Student: One glutamine on a helix of the target, PemK from Sphingomonadaceae, touches three binder residues at once. What surrounds it?

Tutor: The rest of that helix and some neighbouring strands, faced by helices 1 and 2 of a 91-residue minibinder. All structures and binding changes here are computed, not measured.

Student: The target sequence is: MPPPEPGDVINYIYLFAHEAAAGRDEGVKERPVLVIASDAMGVAVVPITTKGEARSSRSDRIPDPVARAMGLPRAGESHVVVNDVNDFDWRGHDVIDLKTGSFLYGRCPPTYFQKIVRAVQASAALITDRR

The starting binder is: NEEEKEKRKKRLRLFRLLLKNFLKKVKEGRATEEDKENIIQILKFVKKLSGGKNFEELEKVMEILEKGISKEEFEYAVKKLIEIAEKLEKE

The two are predicted to dock like this:
Amino acid sequence: MPPPEPGDVINYIYLFAHEAAAGRDEGVKERPVLVIASDAMGVAVVPITTKGEARSSRSDRIPDPVARAMGLPRAGESHVVVNDVNDFDWRGHDVIDLKTGSFLYGRCPPTYFQKIVRAVQASAALITDRR
Amino acid sequence: NEEEKEKRKKRLRLFRLLLKNFLKKVKEGRATEEDKENIIQILKFVKKLSGGKNFEELEKVMEILEKGISKEEFEYAVKKLIEIAEKLEKE
């Protein structure tokens, strides 16, 4: 299977920058993440959470119809964190298949995706290299 | 210092990856005015990260992007910006 495309929502063991700063080198659990950029090898993702904004993070609440299109299990409670990025090579060990046998939750609608990409570009995002 | 150099390298790598995604839209004729605005934003960050290197090339790219140029010139501008970001990433 080729690498995911920008806008895909995949299941990934995400490592937040504050966790890495605290000495962790592995993510705590798998979660939905939004692919904001990719090419033949490299993938950049941002995390989706139900907890809202962390102390040093910035998040955007995902509108319910968008969250449903993205395949998120808790539509109404989902946020994209826009100032925290994981960057990895597609062979990554942290991409986890769902019970369906696929790692794919769904796909972000284009209008919302562009909003998030713009927010990530404008942020002082902390980028964690997972390669 | 090495920490700052590494942060700059990671940010340039992210910008290069985003620009590749925009280039695909430009080549396919699907780029919007919003995409152009996002590309210009990246250009401004690349100029800041460059520390004055590639000034003439970056100014030419900005001029092309701002003037409402043909698809071919737009494609050239984005390709050139990717090349510059890649060079800066390796430094």
């Amino acid at each position: 299977m080729p690498p995911p495309e920008p806008g895909d929502v995949i299941n990934y063991i995400y490592l937040f920058a504050h966790e890495a700063a605290a000495g962790r080198d592995e993510g705590v659990k798998e979660r939905p993440v939004l692919v904001i950029a990719s090419d033949a090898m490299g993938v950049a993702v941002v995390p989706i959470t139900t907890k809202g904004e962390a102390r040093s993070s910035r998040s955007d609440r995902i509108p319910d119809p968008v969250a449903r299109a993205m395949g998120l299990p808790r539509a109404g409670e989902s946020h994209v964190v826009v100032n925290d990025v994981n960057d990895f090579d597609w062979r990554g060990h942290d991409v986890i298949d769902l019970k369906t046998g696929s790692f794919l939750y769904g796909r972000c609608p284009p209008t919302y995706f562009q909003k998030i990409v713009r927010a990530v570009q404008a942020s002082a995002a902390l980028i964690t290299d997972r390669r | 210092n090495e920490e700052e150099k590494e942060k700059r390298k990671k940010r340039l790598r992210l910008f290069r990856l985003l620009l590749k995604n925009f280039l695909k839209k430009v080549k396919e004729g699907r780029a919007t005015e919003e995409d152009k605005e996002n590309i210009i934003q990246i250009l401004k960050f690349v100029k800041k990260l460059s520390g004055g290197k590639n000034f003439e090339e970056l100014e030419k790219v900005m001029e092309i992007l701002e003037k409402g140029i043909s698809k071919e010139e737009f494609e050239y501008a984005v390709k050139k910006l990717i090349e510059i970001a890649e060079k800066l990433e390796k430094e």

That glutamine is target Q121. The first round mutates the binder with Q41T and I42H, where Q41 hydrogen-bonds to Q121 and I42 packs against it. How does the interaction change?

Tutor: It is predicted to be greatly diminished. H42 hydrogen-bonds to Q121, but T41 hardly reaches it. The shorter threonine or the polar ring could be responsible.

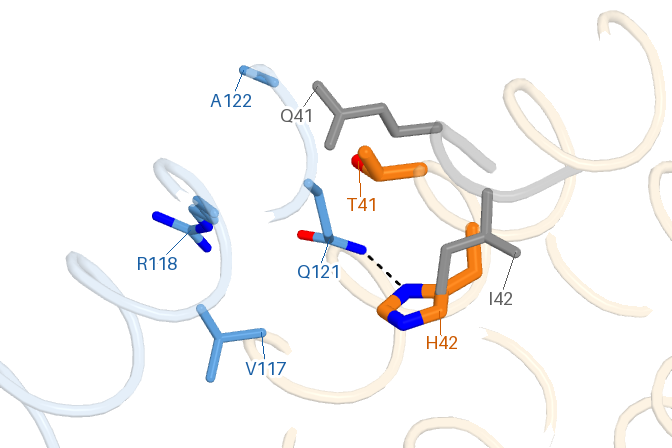
Q41T and I42H beside target V117, R118, Q121 and A122, with old side chains gray, new ones orange and target residues blue. These views use one predicted model apiece and draw its polar contacts as dashes; the text counts only contacts that most of the models share.

Student: E37N and K79E replace residues with no steady target contact. Do they help or hurt?

Tutor: Neither, the model says. N37 grazes target R118 and E79 touches nothing, so little seems at stake in this design.

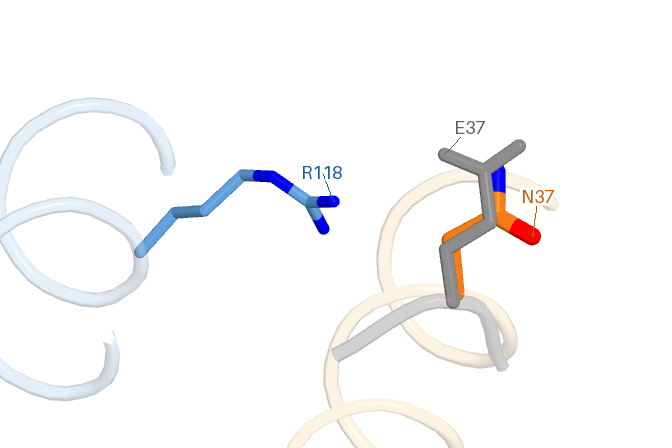
E37N beside target R118.

Student: N38 hydrogen-bonds to target Q114 and, through backbone, to Q121, also Q41's partner. Do N38Y and Q41Y favour complex formation?

Tutor: It is strongly disfavoured in the prediction. Y38 bonds to target R118, but Y41 only brushes Q121, and binder D35 loses its bond to Q114. Two large rings may crowd this helix.

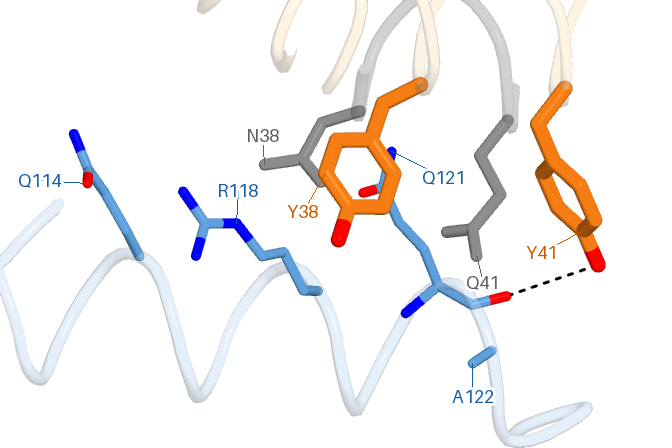
N38Y and Q41Y beside target Q114, R118, Q121 and A122.

Student: K10 lies against target I127 and bonds to its backbone, while E34 forms a salt bridge with target R118. Where does K10G with E34Q land?

Tutor: Below the current lead, by prediction. Q34 rests on target Q114, and G10 almost loses I127. Glycine also tends to destabilize helices, though either mutation could contribute.

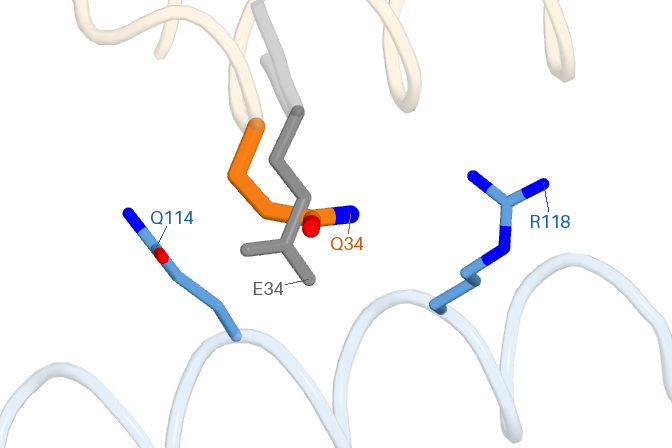
E34Q beside target Q114 and R118.

Student: L18 packs against target A37. Is L18F worth pursuing?

Tutor: Not for predicted binding, which is about unchanged. The ring adds target I36, V117 and Q121, but binder Q41 loses its bond to Q121, perhaps cancelling the gain.

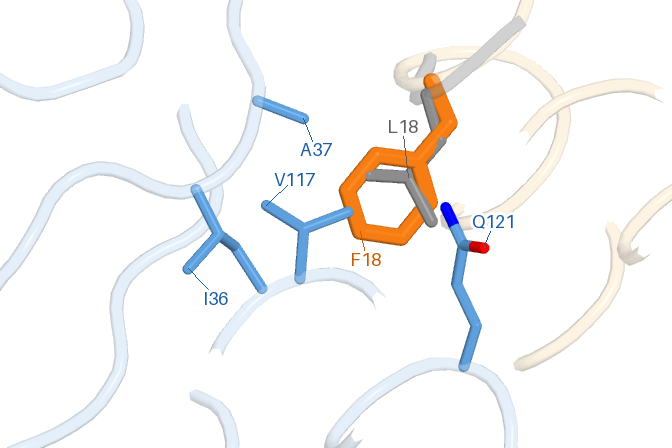
L18F beside target I36, A37, V117 and Q121.

Student: What do K10I and E34L, at the partners of target I127 and R118, do to the complex's strength?

Tutor: They are expected to weaken it greatly. The binder shifts, I10 has no steady contact, and L34 skims target A21 and L126. Removing both polar anchors probably loosens its placement.

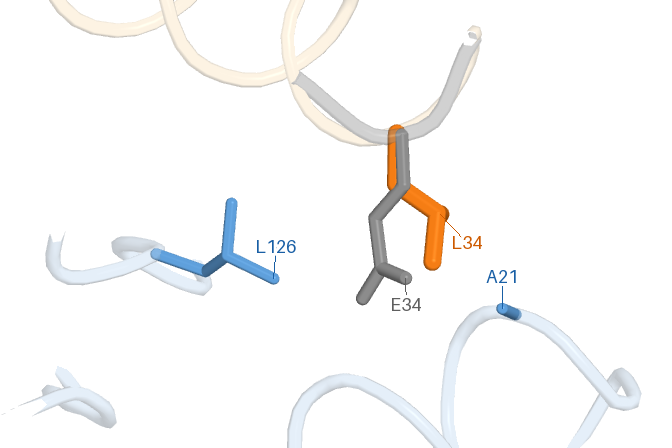
E34L beside target A21 and L126, with the old binder laid onto the new pose.

Student: L17 sits against target D39 and G42, and E34 pairs with target R118. How do L17Y and E34Q alter the interaction?

Tutor: The modelled interaction is essentially unaltered. Y17 hydrogen-bonds to target D87 and R131, while Q34 moves to Q114. Either the salt bridge is dispensable or tyrosine compensates.

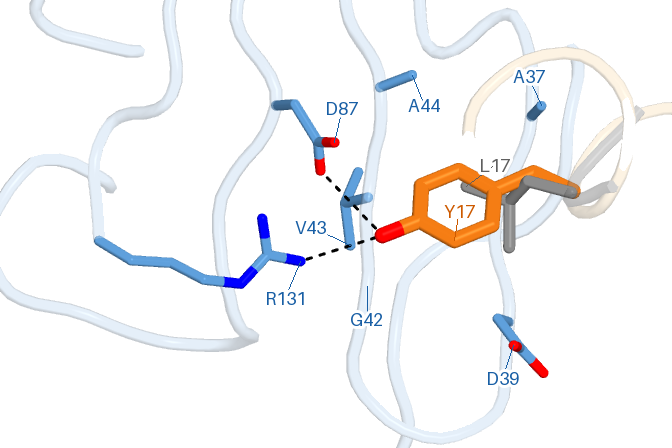
L17Y beside target A37, D39, G42, V43, A44, D87 and R131.

Student: Does I42R, replacing the isoleucine against target Q121, help or hurt?

Tutor: It hurts predicted binding badly. R42 bonds to Q121's backbone, but binder D35 and Q41 lose their bonds to target Q114 and Q121. A long, charged side chain seems to disturb its neighbours.

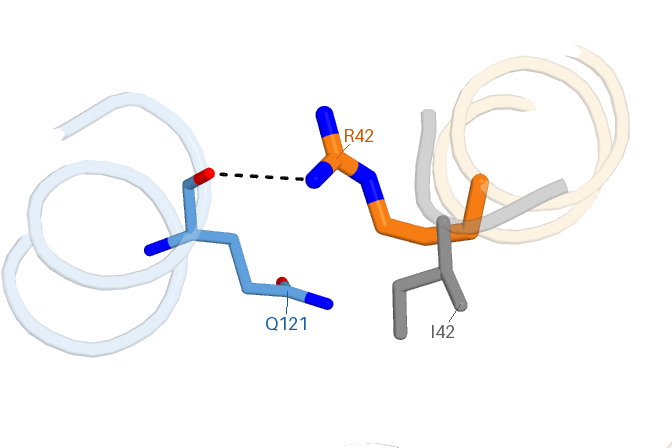
I42R beside target Q121.

Student: F22 grazes target V117 and Q121, and I42 presses on Q121. Is complex formation favoured by F22T with I42K?

Tutor: The model strongly disfavours it. T22 has no steady contact, K42 stays against Q121, and binder D35 again loses Q114. This fits a dislike of large polar residues at 42, though F22T may share the blame.

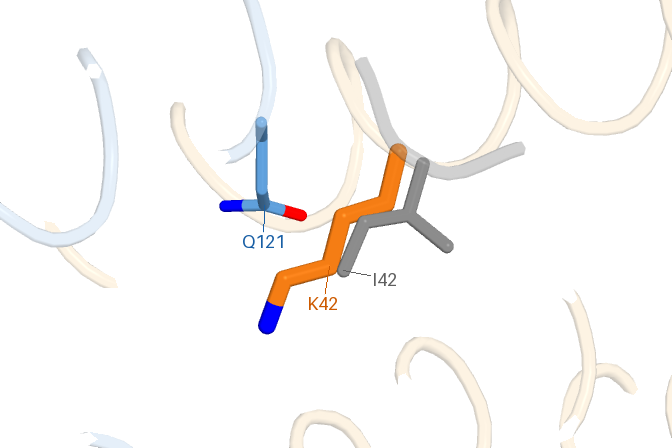
I42K beside target Q121.

Student: L17 touches target D39 and G42, and F45 touches target A122. Where does L17M with F45M land?

Tutor: On par with the current lead, as computed. M17 covers target A37, S38, G42 and V43, and M45 keeps A122. Flexible, hydrophobic methionine apparently serves in both places.

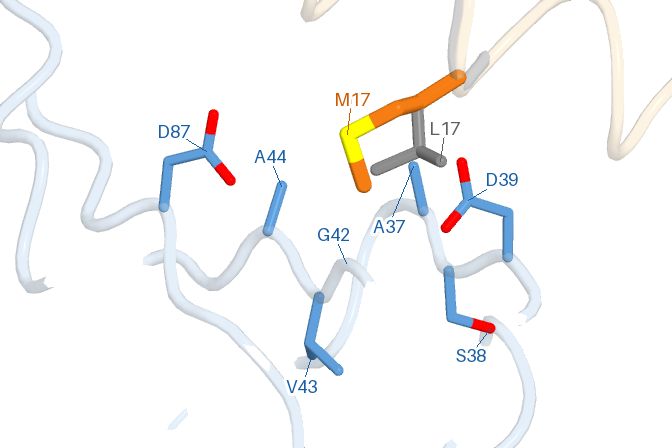
L17M beside target A37, S38, D39, G42, V43, A44 and D87.

Student: K20 forms a salt bridge with target D39. Is K20R worth pursuing?

Tutor: Yes, it is predicted to bind better, and it becomes the current lead. R20 keeps the bridge and adds target M41, which binder R13 now also contacts. Arginine's broad, flat tip may combine charge pairing and packing better than lysine's.

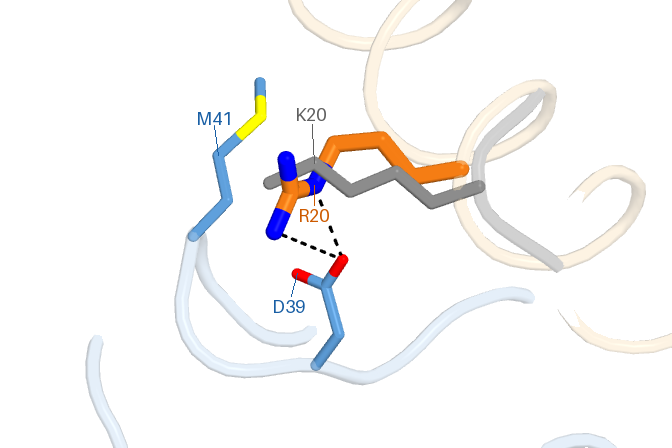
K20R beside target D39 and M41.

Student: In this lead, R11 bonds to target Q121's backbone and F55 has no steady target contact. What do R11Q and F55A do to the complex?

Tutor: They weaken it sharply in the model. Q11 loses that bond and just brushes target I127. A55, in helix 3, remains off the interface, but losing a ring might loosen the binder's fold.

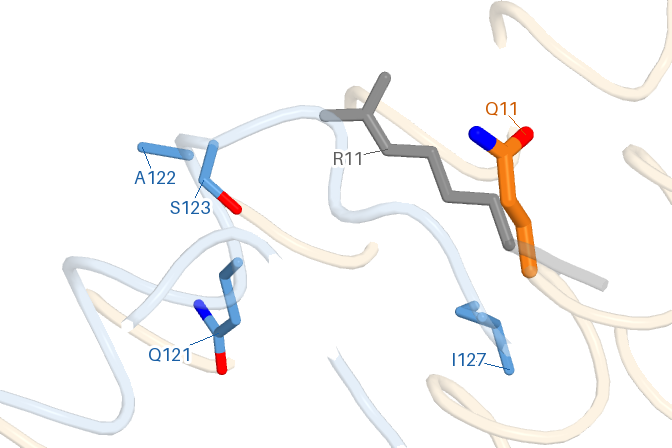
R11Q beside target Q121, A122, S123 and I127.

Student: L17 now touches target A37, M41, G42 and V43, and F45 touches A122. How do L17M and F45Q alter the interaction?

Tutor: The computed interaction is diminished. M17 drops M41, Q45 scarcely meets the target, and binder R11 and R20 lose their backbone bond and salt bridge. Several small losses may add up.

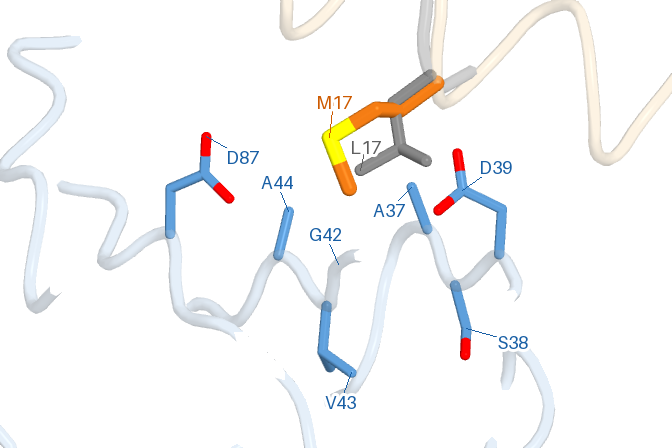
L17M beside target A37, S38, D39, G42, V43, A44 and D87.

Student: N38 hydrogen-bonds to target Q114, R118 and Q121, and I42 packs against Q121. Do N38L and I42A help or hurt?

Tutor: They help predicted binding, and join K20R in the current lead. L38 lies across target Q114, V117 and R118, keeping the backbone bond to Q121. A42 hardly touches Q121, and binder Q41 gains R118. Leucine against a nonpolar patch, with a small neighbour, may let the helices settle together, but neither mutation appears alone.

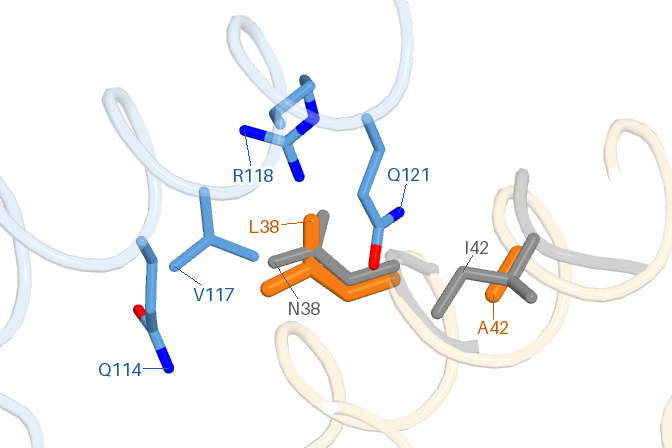
N38L and I42A beside target Q114, V117, R118 and Q121.

Student: F45 now rests on target Q121 and A122. Does F45Q alone favour complex formation?

Tutor: Predicted formation is about unaffected. Q45 keeps Q121, though binder R11 loses its backbone bond. Neither ring nor bond seems essential in this lead.

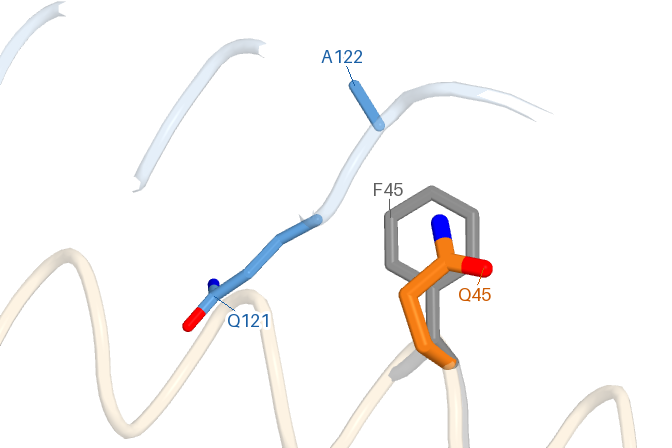
F45Q beside target Q121 and A122.

Student: L17 here touches target A37 and V43. Where does L17M alone land?

Tutor: Level with the current lead in the prediction. M17 keeps both and adds target G42, so similarly sized hydrophobic residues look interchangeable.

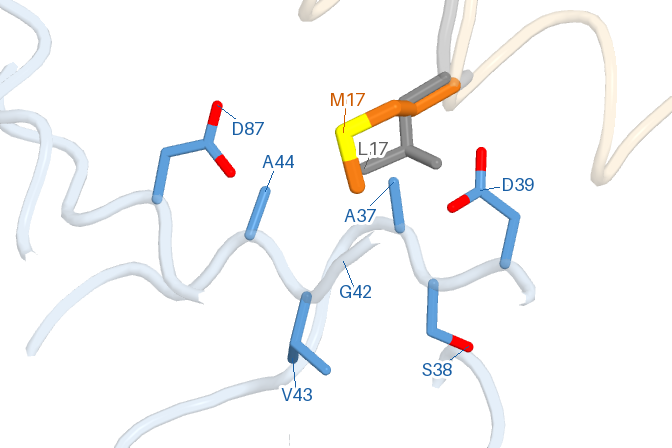
L17M beside target A37, S38, D39, G42, V43, A44 and D87.

Student: Is L17M worth pursuing with L18F, given that L18 touches target A37 and Q121?

Tutor: Not for binding, which is expected to stay similar. M17 behaves as before, and F18 adds target I36, V117 and V120, while binder Q41 stops packing against R118. More contact need not mean a better fit.

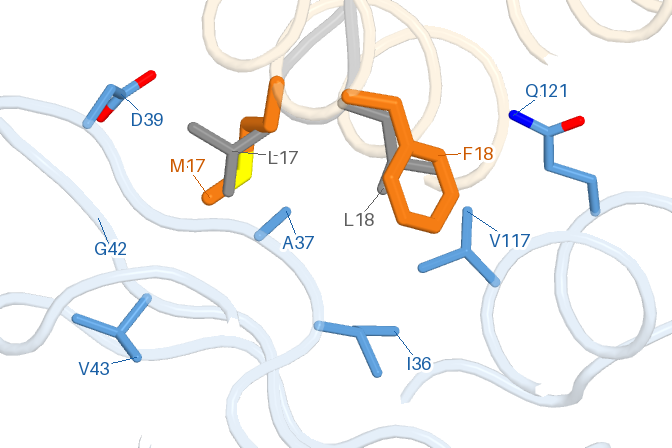
L17M and L18F beside target I36, A37, D39, G42, V43, V117 and Q121.

Student: E37 now forms a salt bridge with target R118. What does E37N, with L17M over target A37 and V43, do to the complex?

Tutor: The pair greatly weakens the modelled complex. N37 has no steady contact, and Q41's packing against R118 goes. Since L17M alone is neutral, the lost bridge is the likely cause. In round two, E37 has no bridge to lose.

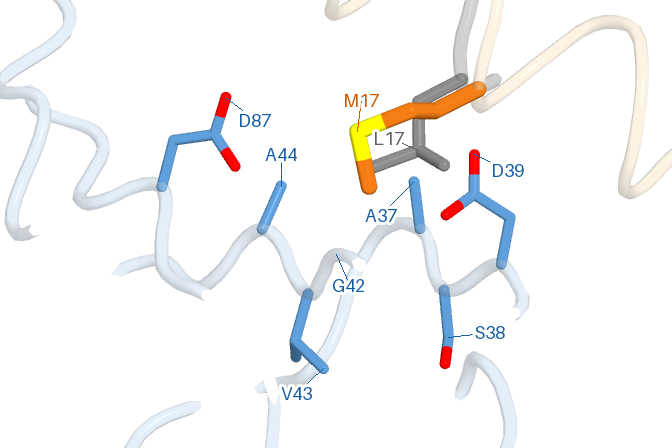
L17M beside target A37, S38, D39, G42, V43, A44 and D87.

Student: K44 has no steady target contact. How does K44E alter the interaction?

Tutor: It leaves the predicted interaction much the same. E44 also makes no steady contact, which probably explains why reversing the charge matters little.

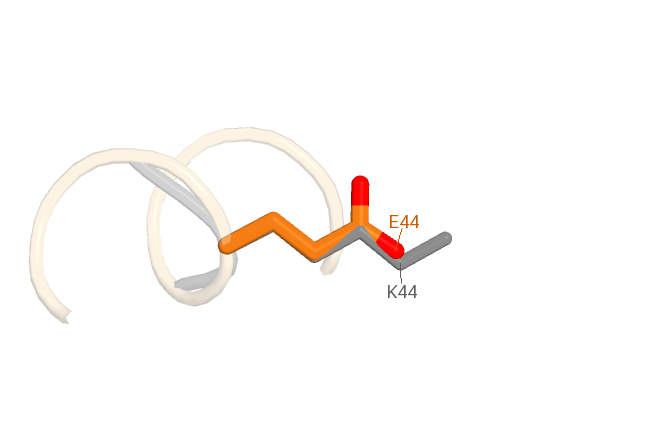
K44E, with no target residue close enough to be drawn.

Student: Which design is best overall?

Tutor: The one carrying K20R, N38L and I42A, with a confidently predicted interface and far better computed binding than the start.

Its sequence is: NEEEKEKRKKRLRLFRLLLRNFLKKVKEGRATEEDKELIIQALKFVKKLSGGKNFEELEKVMEILEKGISKEEFEYAVKKLIEIAEKLEKE

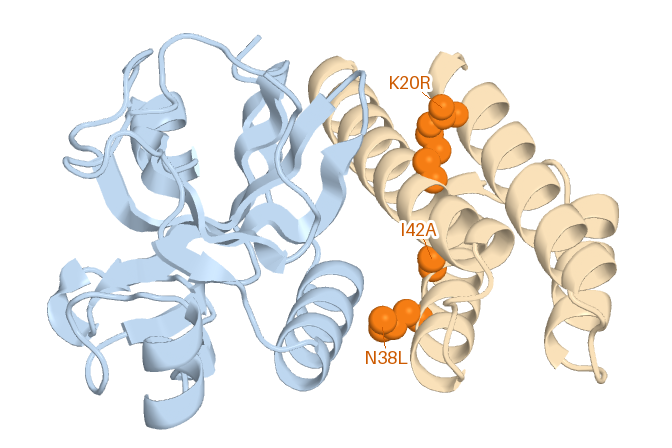
The final complex, target pale blue and binder pale orange, with side chains that differ from the start as orange spheres.

Student: What does this target want from a binder?

Tutor: On helix 1, the predictions favour arginine at 20 against target D39, and keeping K10 at target I127 and R13 at target D87 and D129. Leucine suffices at 17 and 18, with no gain from larger residues.

On helix 2, they favour leucine at 38 over target V117, paired with alanine at 42. Around that pair, keep E37's negative charge facing target R118, and hydrogen bonds from D35 to Q114 and Q41 to Q121. Positions 44 and 45 look tolerant in the final design. Avoid large polar or positive side chains at 42 and paired tyrosines at 38 and 41, and judge any new contact by what its neighbours lose.